The starting design is a 64-residue minibinder that lays two helices against its target, 2-amino-4-hydroxy-6-hydroxymethyldihydropteridine pyrophosphokinase from Desulfomonile tiedjei.

Target sequence: MTDKVYIGFGSNLGIRELKFEEALHELNRAHGIAIKTYSRLYETDPVDLSDDGPKFLNAVIELETSLSPRELMESLKAVEIKLGKSPRHRSDQSRHIDLDLLLYGDLVIREDNLNIPHPRMHKRGFVLVPLAEIAPETVHPVSKLTIRELAAFIAPEELGTIRALGAESNRQ

Starting binder: DDELARELRKLARLLLKARAKDPRAREEFKKLAKEIEKKFGPEGKAAVDIFKDYFDDDDDDDDR

Structure prediction before any mutation:
Amino acid sequence: MTDKVYIGFGSNLGIRELKFEEALHELNRAHGIAIKTYSRLYETDPVDLSDDGPKFLNAVIELETSLSPRELMESLKAVEIKLGKSPRHRSDQSRHIDLDLLLYGDLVIREDNLNIPHPRMHKRGFVLVPLAEIAPETVHPVSKLTIRELAAFIAPEELGTIRALGAESNRQ
Amino acid sequence: DDELARELRKLARLLLKARAKDPRAREEFKKLAKEIEKKFGPEGKAAVDIFKDYFDDDDDDDDR
């Protein structure tokens, strides 16, 4: 295991905490993948569309891997399929998860269906907020800014729609 | 790399000012962006393109 890798998790299903736990379990069992840490789950409000879609849950997972970037991408797709990336049941009402490759060490790759850093992560509060929780000092290899610095560009209105899940319990 | 990072941090500060509706900051951003692209070649251009994305008015998340 030689490279730090960051994966974005997303789910729009009702009980998304179970999907996150299932995703962690499947990734930890996959060949050549070791989970190192992960963020809390974050909830975002639905986008302003004509239908009331379910709220999104997002998180970021830190892995170490011996897989190449393309091998890792294929493993992530396999986990997505296993955990319900299916267009079934009222075709627009997907019961699925997304596992997005965000960063693979300091690599910069621009190939068909493989782009690292993820080409839109710098604009996405639902990526940058959980990523900054676990890796605020990691450098985005194209912008040369840390994740904390990139998160500062997200509009305050957008940040206000992103809330960490979980109880803030008093420590003894 | 340290020099590119320092210039990009200057660009980032101009971006924040421009988002606060400072019209001079937008022009300074454009000028510095061109200087970075010229000095640092393809690496500079790729970095500048990241920051230019923040001037588009579509903050969409269409592949979410």

The binder's helix 1 runs past the target's Lys144, Leu145, Glu149 and Phe153. Helix 3 covers the target's His122, Lys123 and the loop from His140 to Leu145, and also reaches Phe153. An acidic tail follows.

All structures and binding outcomes here are computer predictions, not measurements. Each variant is built on and compared with the best design so far, called the reference. Mutations are always in the binder.

Q: Arg19, in helix 1, hydrogen-bonds to the backbone of the target's Phe153. Does mutating arginine 19 to tyrosine improve binding?

A: No, predicted binding is worse. Tyrosine only grazes Phe153, and the loss of the hydrogen bond is the likely cost.

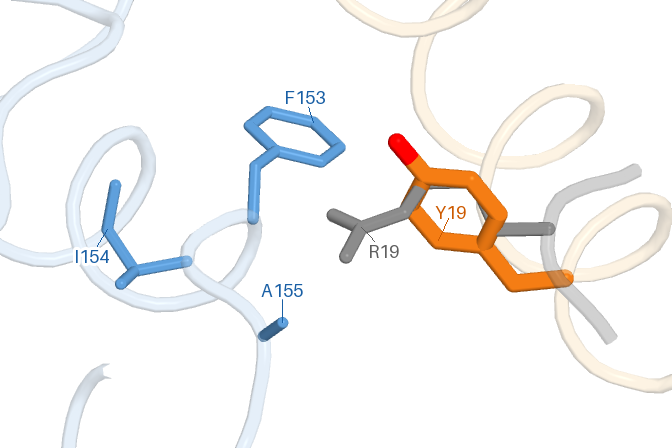
Arginine 19 to tyrosine, with the old side chain in gray, the new one in orange and the target's Phe153, Ile154 and Ala155 in blue. The close-ups each come from a single predicted structure, whose polar contacts are dashed; the description keeps to bonds found in a majority of the models.

Q: Asp63, in the tail, forms salt bridges with the target's Arg120 and Arg124. How is binding affected by aspartate 63 to isoleucine?

A: Hardly at all, in the prediction, so the reference stays. Isoleucine finds no lasting partner, and the binder's Tyr54 loses contact with the target's Lys123. Salt bridges from a flexible tail may be worth little.

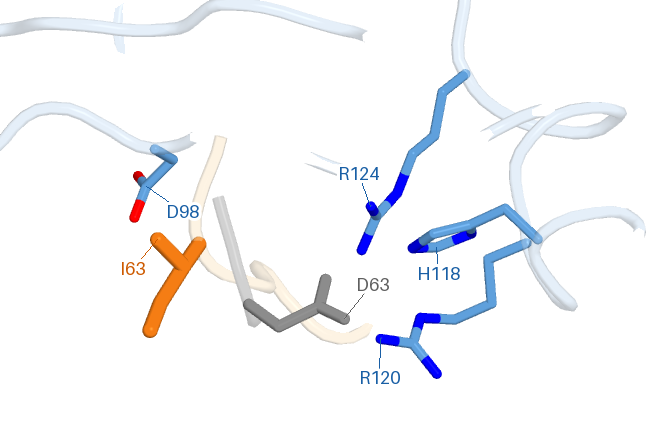
Aspartate 63 to isoleucine, with the target's Asp98, His118, Arg120 and Arg124.

Q: Asp58, also in the tail, has no consistent contact with the target. What does aspartate 58 to proline do to the bound state?

A: Its predicted stability is about the same, and the mutation is not kept. Proline does not engage the target either, which probably explains the indifference, although the binder's Ile50 slips off the target's His140.

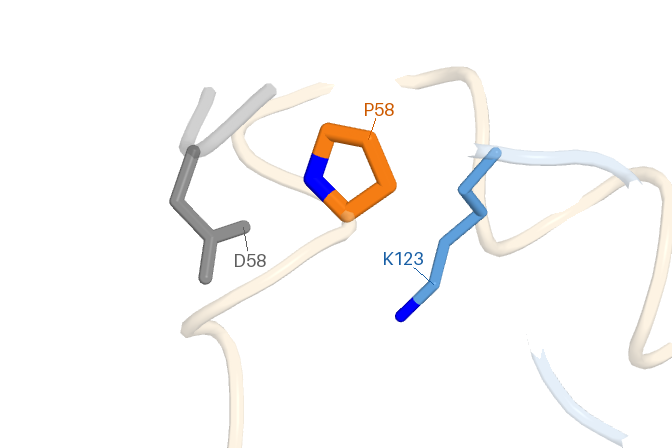
Aspartate 58 to proline, with the target's Lys123 and the old binder overlaid on the new pose.

Q: Ala12 in helix 1 rests on the target's Phe153, and Ala47 in helix 3 brushes its Val142. Do alanine 12 to histidine and alanine 47 to methionine together improve binding?

A: No, predicted binding is far worse, and the binder can no longer be placed with confidence. There may be too little room for larger side chains, though either mutation could be responsible.

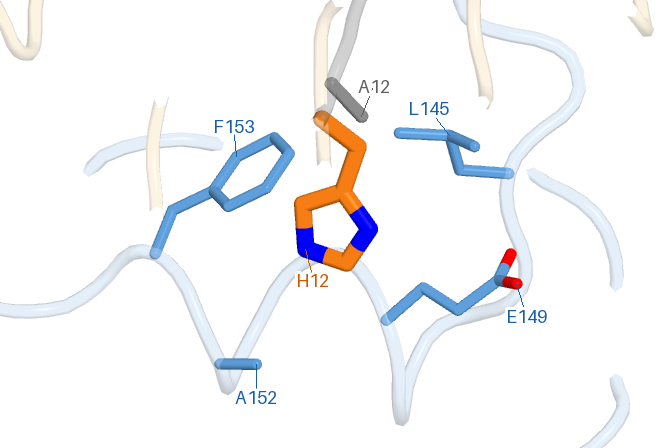
Alanine 12 to histidine, with the target's Leu145, Glu149, Ala152 and Phe153.

Q: Leu16, in helix 1, lies against the target's Phe153. How is binding affected by leucine 16 to threonine?

A: Positively, in the prediction, and this variant becomes the reference. Threonine scarcely reaches Phe153, but the binder's Ala12 gains contact with the target's Leu145, and its Arg19 settles against Phe153. Meanwhile, the binder's Ile50, Phe51 and Tyr54 lose contact with the target's His140, Phe153 and Lys123, respectively. Removing leucine may let helix 1 seat itself better.

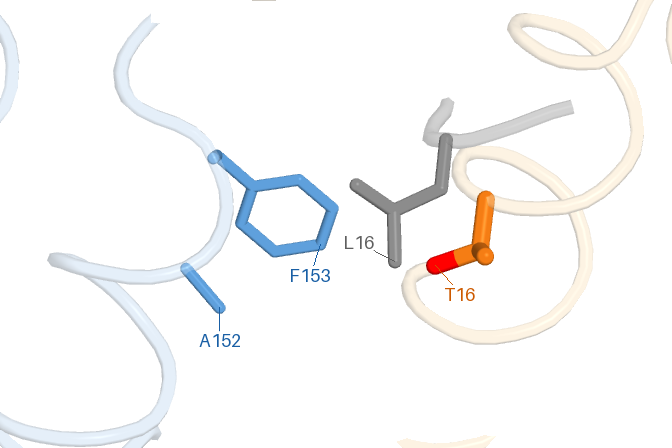
Leucine 16 to threonine, with the target's Ala152 and Phe153.

Q: Leu15 in helix 1 touches the target's Phe153. Asp53 in helix 3 hydrogen-bonds to the target's His122 and sits against both it and Lys123. What is the impact of leucine 15 to tyrosine plus aspartate 53 to glutamine on the bound state?

A: It is predicted to be greatly destabilised, with no reliable binding arrangement. Crowding at Phe153 or losing a negative charge beside Lys123 could explain this, but the two cannot be separated.

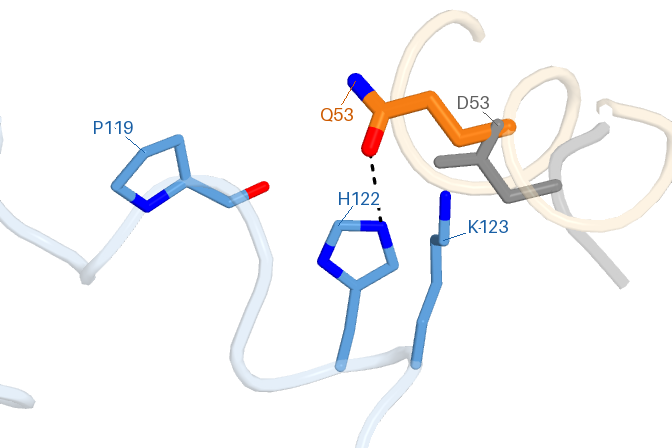
Aspartate 53 to glutamine, with the target's Pro119, His122 and Lys123.

Q: Ile50, in helix 3, nestles among the target's His122, Val142 and Ser143. Does isoleucine 50 to serine improve binding?

A: No, binding is predicted to be much worse, and the binder's position becomes uncertain. Small, polar serine probably cannot replace the nonpolar surface that isoleucine buries.

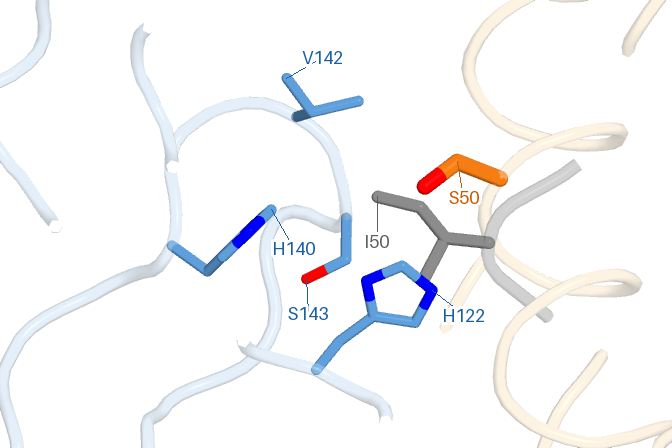
Isoleucine 50 to serine, overlaid on the earlier pose, with the target's His122, His140, Val142 and Ser143.

Q: At that same site between the target's His122, Val142 and Ser143, how is binding affected by isoleucine 50 to tryptophan?

A: Very negatively, according to the model, which finds no convincing way to dock the binder. Hydrophobicity alone seems insufficient, as the double ring is probably too large for the space.

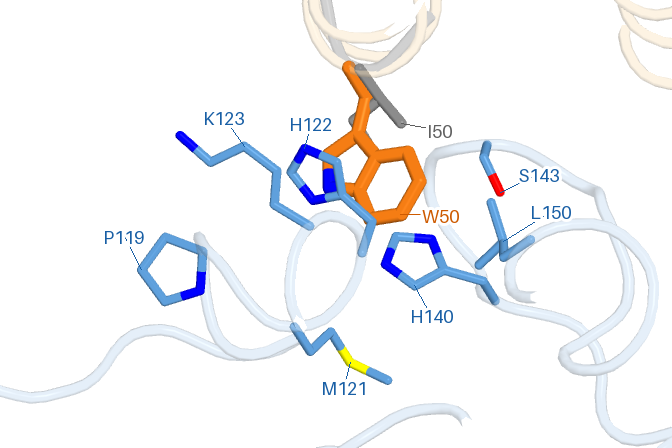
Isoleucine 50 to tryptophan, overlaid on the earlier pose, with target residues including His122, His140, Ser143 and Leu150.

Q: Leu8 in helix 1 leans on the target's Lys144. Tyr54 in helix 3 hydrogen-bonds to the target's His122 backbone and contacts His122, Leu150 and Phe153. What do leucine 8 to phenylalanine and tyrosine 54 to tryptophan do to the bound state?

A: The modelled complex is strongly destabilised, leaving no trustworthy contacts to inspect. Both mutations add bulk, and tryptophan lacks tyrosine's hydroxyl, so either might spoil the fit.

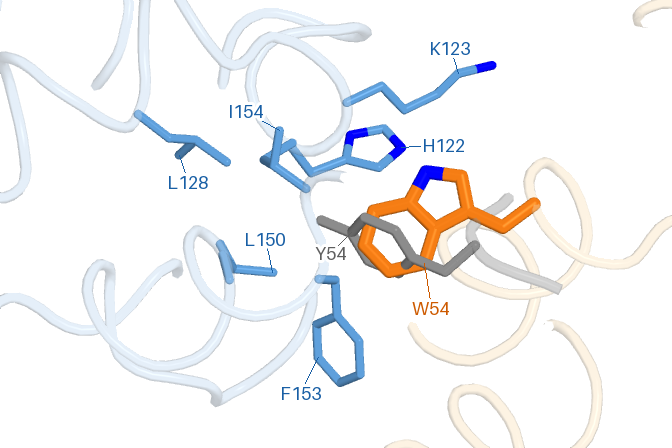
Tyrosine 54 to tryptophan, with target residues including His122, Leu150 and Phe153.

Q: Arg19 now both lies against the target's Phe153 and hydrogen-bonds to its backbone. Does arginine 19 to glutamine improve binding?

A: Yes, predicted binding improves, and Gln19 joins Thr16 in the reference. Glutamine makes the same contacts, so they do not explain the gain. Perhaps a shorter, neutral side chain is less costly to hold in place.

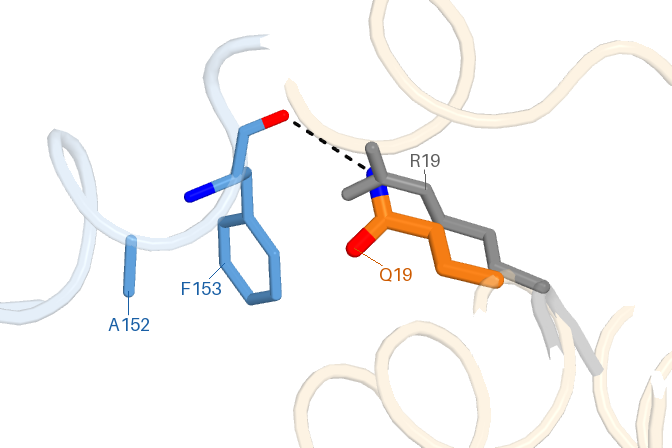
Arginine 19 to glutamine, with the target's Ala152 and Phe153.

Q: In helix 3, Ala47 now sits against the target's Val142, and Phe51 against its Ser143 and Leu145. How is binding affected by alanine 47 to glycine with phenylalanine 51 to leucine?

A: Favourably, in the prediction, and both are carried forward. Gly47 only skims Val142 and Ser143, and Leu51 lightly touches Leu145 and Phe153, while the binder's Leu8 gains contact with Ser143. Less bulk may let the target's loop settle closer, though neither mutation can take the credit alone.

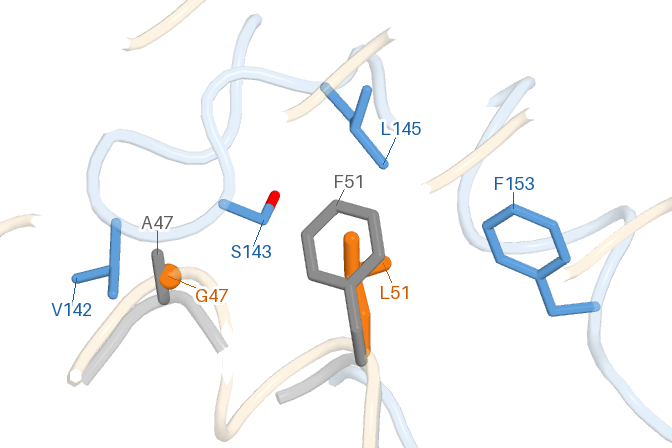
Phenylalanine 51 to leucine and alanine 47 to glycine, with the target's Val142, Ser143, Leu145 and Phe153.

Q: In this reference, Ile50 contacts the target's His122, His140, Val142 and Ser143. How would you characterise the impact of isoleucine 50 to valine on the bound state?

A: Its computed stability is essentially unaltered, so isoleucine stays. Valine keeps only the contacts with His122 and Ser143, but its similar branched, nonpolar shape is apparently enough.

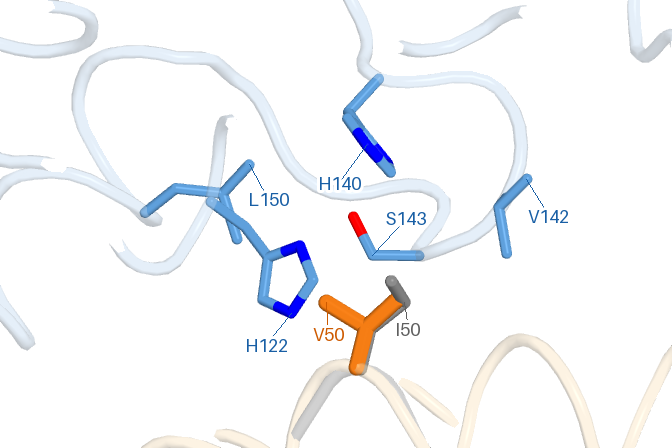
Isoleucine 50 to valine, with the target's His122, His140, Val142, Ser143 and Leu150.

Q: Thr16 makes only glancing contact with the target's Phe153. Does threonine 16 to lysine improve binding?

A: No, it is predicted to be roughly neutral, and threonine stays. Lysine lies against Phe153, as the original leucine did, so contact with that ring does not by itself explain this position's preferences.

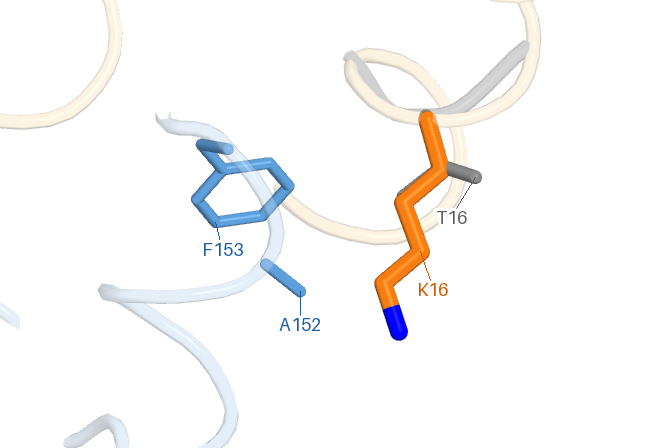
Threonine 16 to lysine, with the target's Ala152 and Phe153.

Q: Arg9, in helix 1, hydrogen-bonds to the target's Lys144 backbone, rests on Leu145 and forms a salt bridge with Glu149. Gln19 touches the target's Phe153 and bonds to its backbone. How is binding affected by arginine 9 to leucine plus glutamine 19 to methionine?

A: Predicted binding suffers badly. Leu9 hardly reaches Leu145 and Glu149, Met19 touches Phe153 without the hydrogen bond, and the binder's Leu8 leaves the target's Ser143. The lost polar interactions are the likely cause, with each position's share unknown.

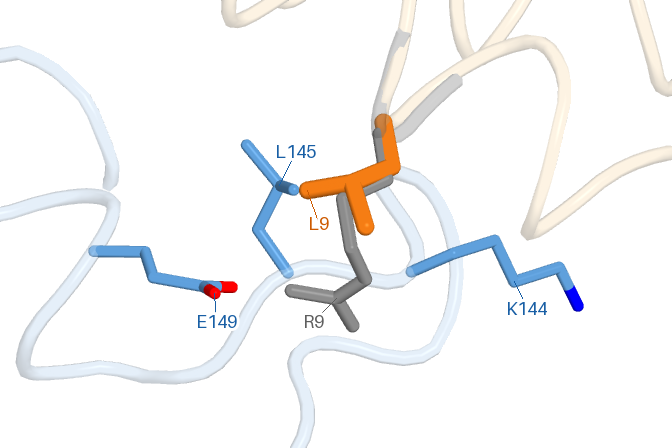
Arginine 9 to leucine, with the target's Lys144, Leu145 and Glu149.

Q: With Arg9 still engaging the target's Lys144, Leu145 and Glu149 in the reference, what does arginine 9 to tyrosine alone do to the bound state?

A: It is predicted to be sharply destabilised. Tyrosine merely brushes Leu145 and Glu149, and the binder's Leu8 again loses the target's Ser143. Arginine's long, positively charged side chain seems to matter because it can serve a backbone carbonyl and a carboxylate at once.

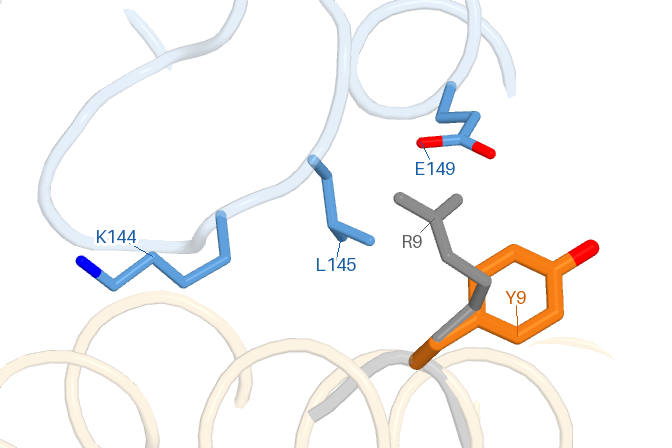
Arginine 9 to tyrosine, with the target's Lys144, Leu145 and Glu149.

Q: Ile50 sits between the target's His122, His140, Val142 and Ser143. Does isoleucine 50 to glutamine improve binding?

A: No, computed binding is far worse. Glutamine retains only His122 and Val142. The binder's Leu4 gains contact with the target's Lys144, but its Gln19 no longer rests against Phe153. Since valine also sheds contacts and is tolerated, burying a polar amide is the likelier problem.

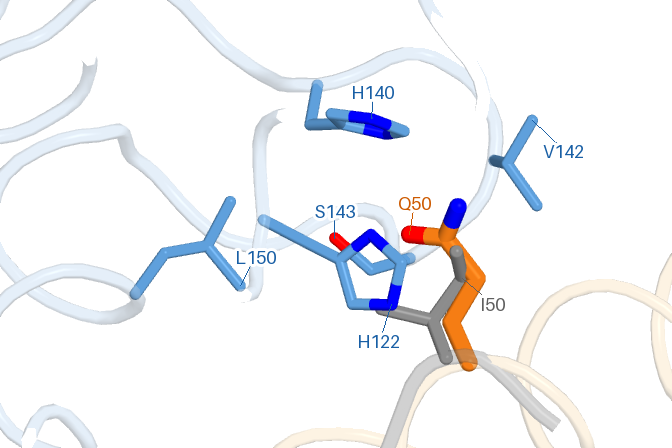
Isoleucine 50 to glutamine, with the target's His122, His140, Val142, Ser143 and Leu150.

Q: Gly47 lies just within reach of the target's Val142 and Ser143. How is binding affected by glycine 47 to tryptophan?

A: Very negatively, in the prediction, and no dependable placement emerges. The large ring probably collides with the target's loop where it passes close to helix 3.

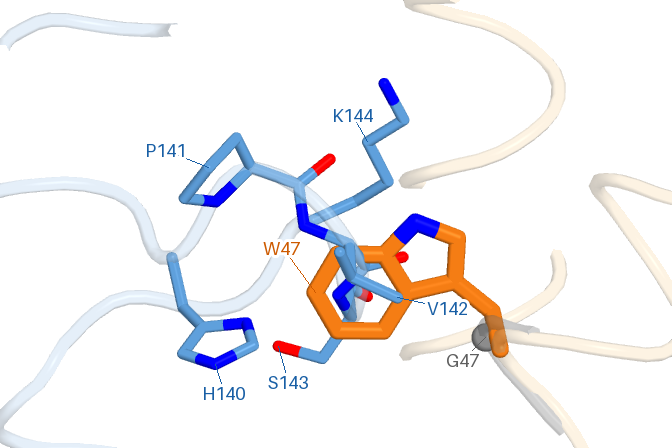
Glycine 47 to tryptophan, overlaid on the earlier pose, with the target's His140 through Lys144.

Q: Thr16 grazes the target's Phe153, while Tyr54 contacts its His122, Leu150 and Phe153 and hydrogen-bonds to the His122 backbone. What is the impact of threonine 16 to valine with tyrosine 54 to phenylalanine on the bound state?

A: The model predicts a large loss of stability. Val16 now sits against Phe153, and the binder's Gln19 loses its packing there. Phe54 keeps the ring's contacts but cannot make the hydrogen bond. The missing Tyr54 hydroxyl is a plausible cause, though this variant does not isolate it.

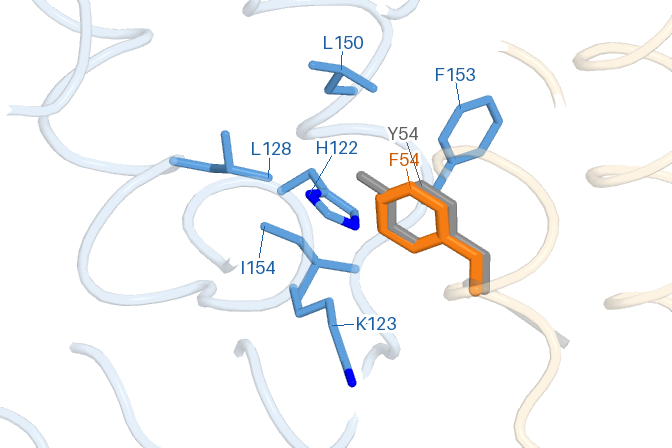
Tyrosine 54 to phenylalanine, with target residues including His122, Leu150 and Phe153.

The best design overall carries leucine 16 to threonine, arginine 19 to glutamine, alanine 47 to glycine and phenylalanine 51 to leucine. Its predicted binding is far better than the starting design's, and its interface is modelled with confidence.

Final binder: DDELARELRKLARLLTKAQAKDPRAREEFKKLAKEIEKKFGPEGKAGVDILKDYFDDDDDDDDR

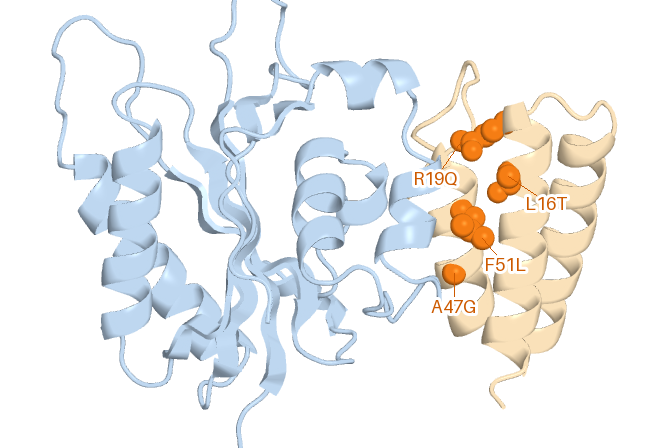
The whole final complex, with the target in pale blue, the binder in pale orange and the side chains that differ from the start as orange spheres.

So what does this target want? On the binder's helix 1, the predictions favour arginine at 9, to engage the target's Glu149 and Lys144 backbone, and a side chain at 19 that hydrogen-bonds to the Phe153 backbone, with glutamine the best of those tried. The binder's Ala5, Leu8, Ala12 and Leu15 provide a nonpolar face for the target's Lys144, Leu145 and Phe153. Position 16 does about equally well with threonine or lysine.

On helix 3, they favour a medium-sized, branched hydrophobic residue at 50, either isoleucine or valine, and the slimmer pairing of Gly47 with Leu51. Asp53 and Tyr54 both hydrogen-bond to the target's His122 and look worth keeping, although each is only mutated alongside another residue. The binder's Glu43 adds an untested salt bridge to the target's Lys144.

The predictions argue against polar or oversized side chains at 50, bulk at 47, and trading the hydrogen bonds at 9 and 19 for aromatic or greasy surface. Neither tail mutation makes much difference, and the modelled interface is carried by the two helices.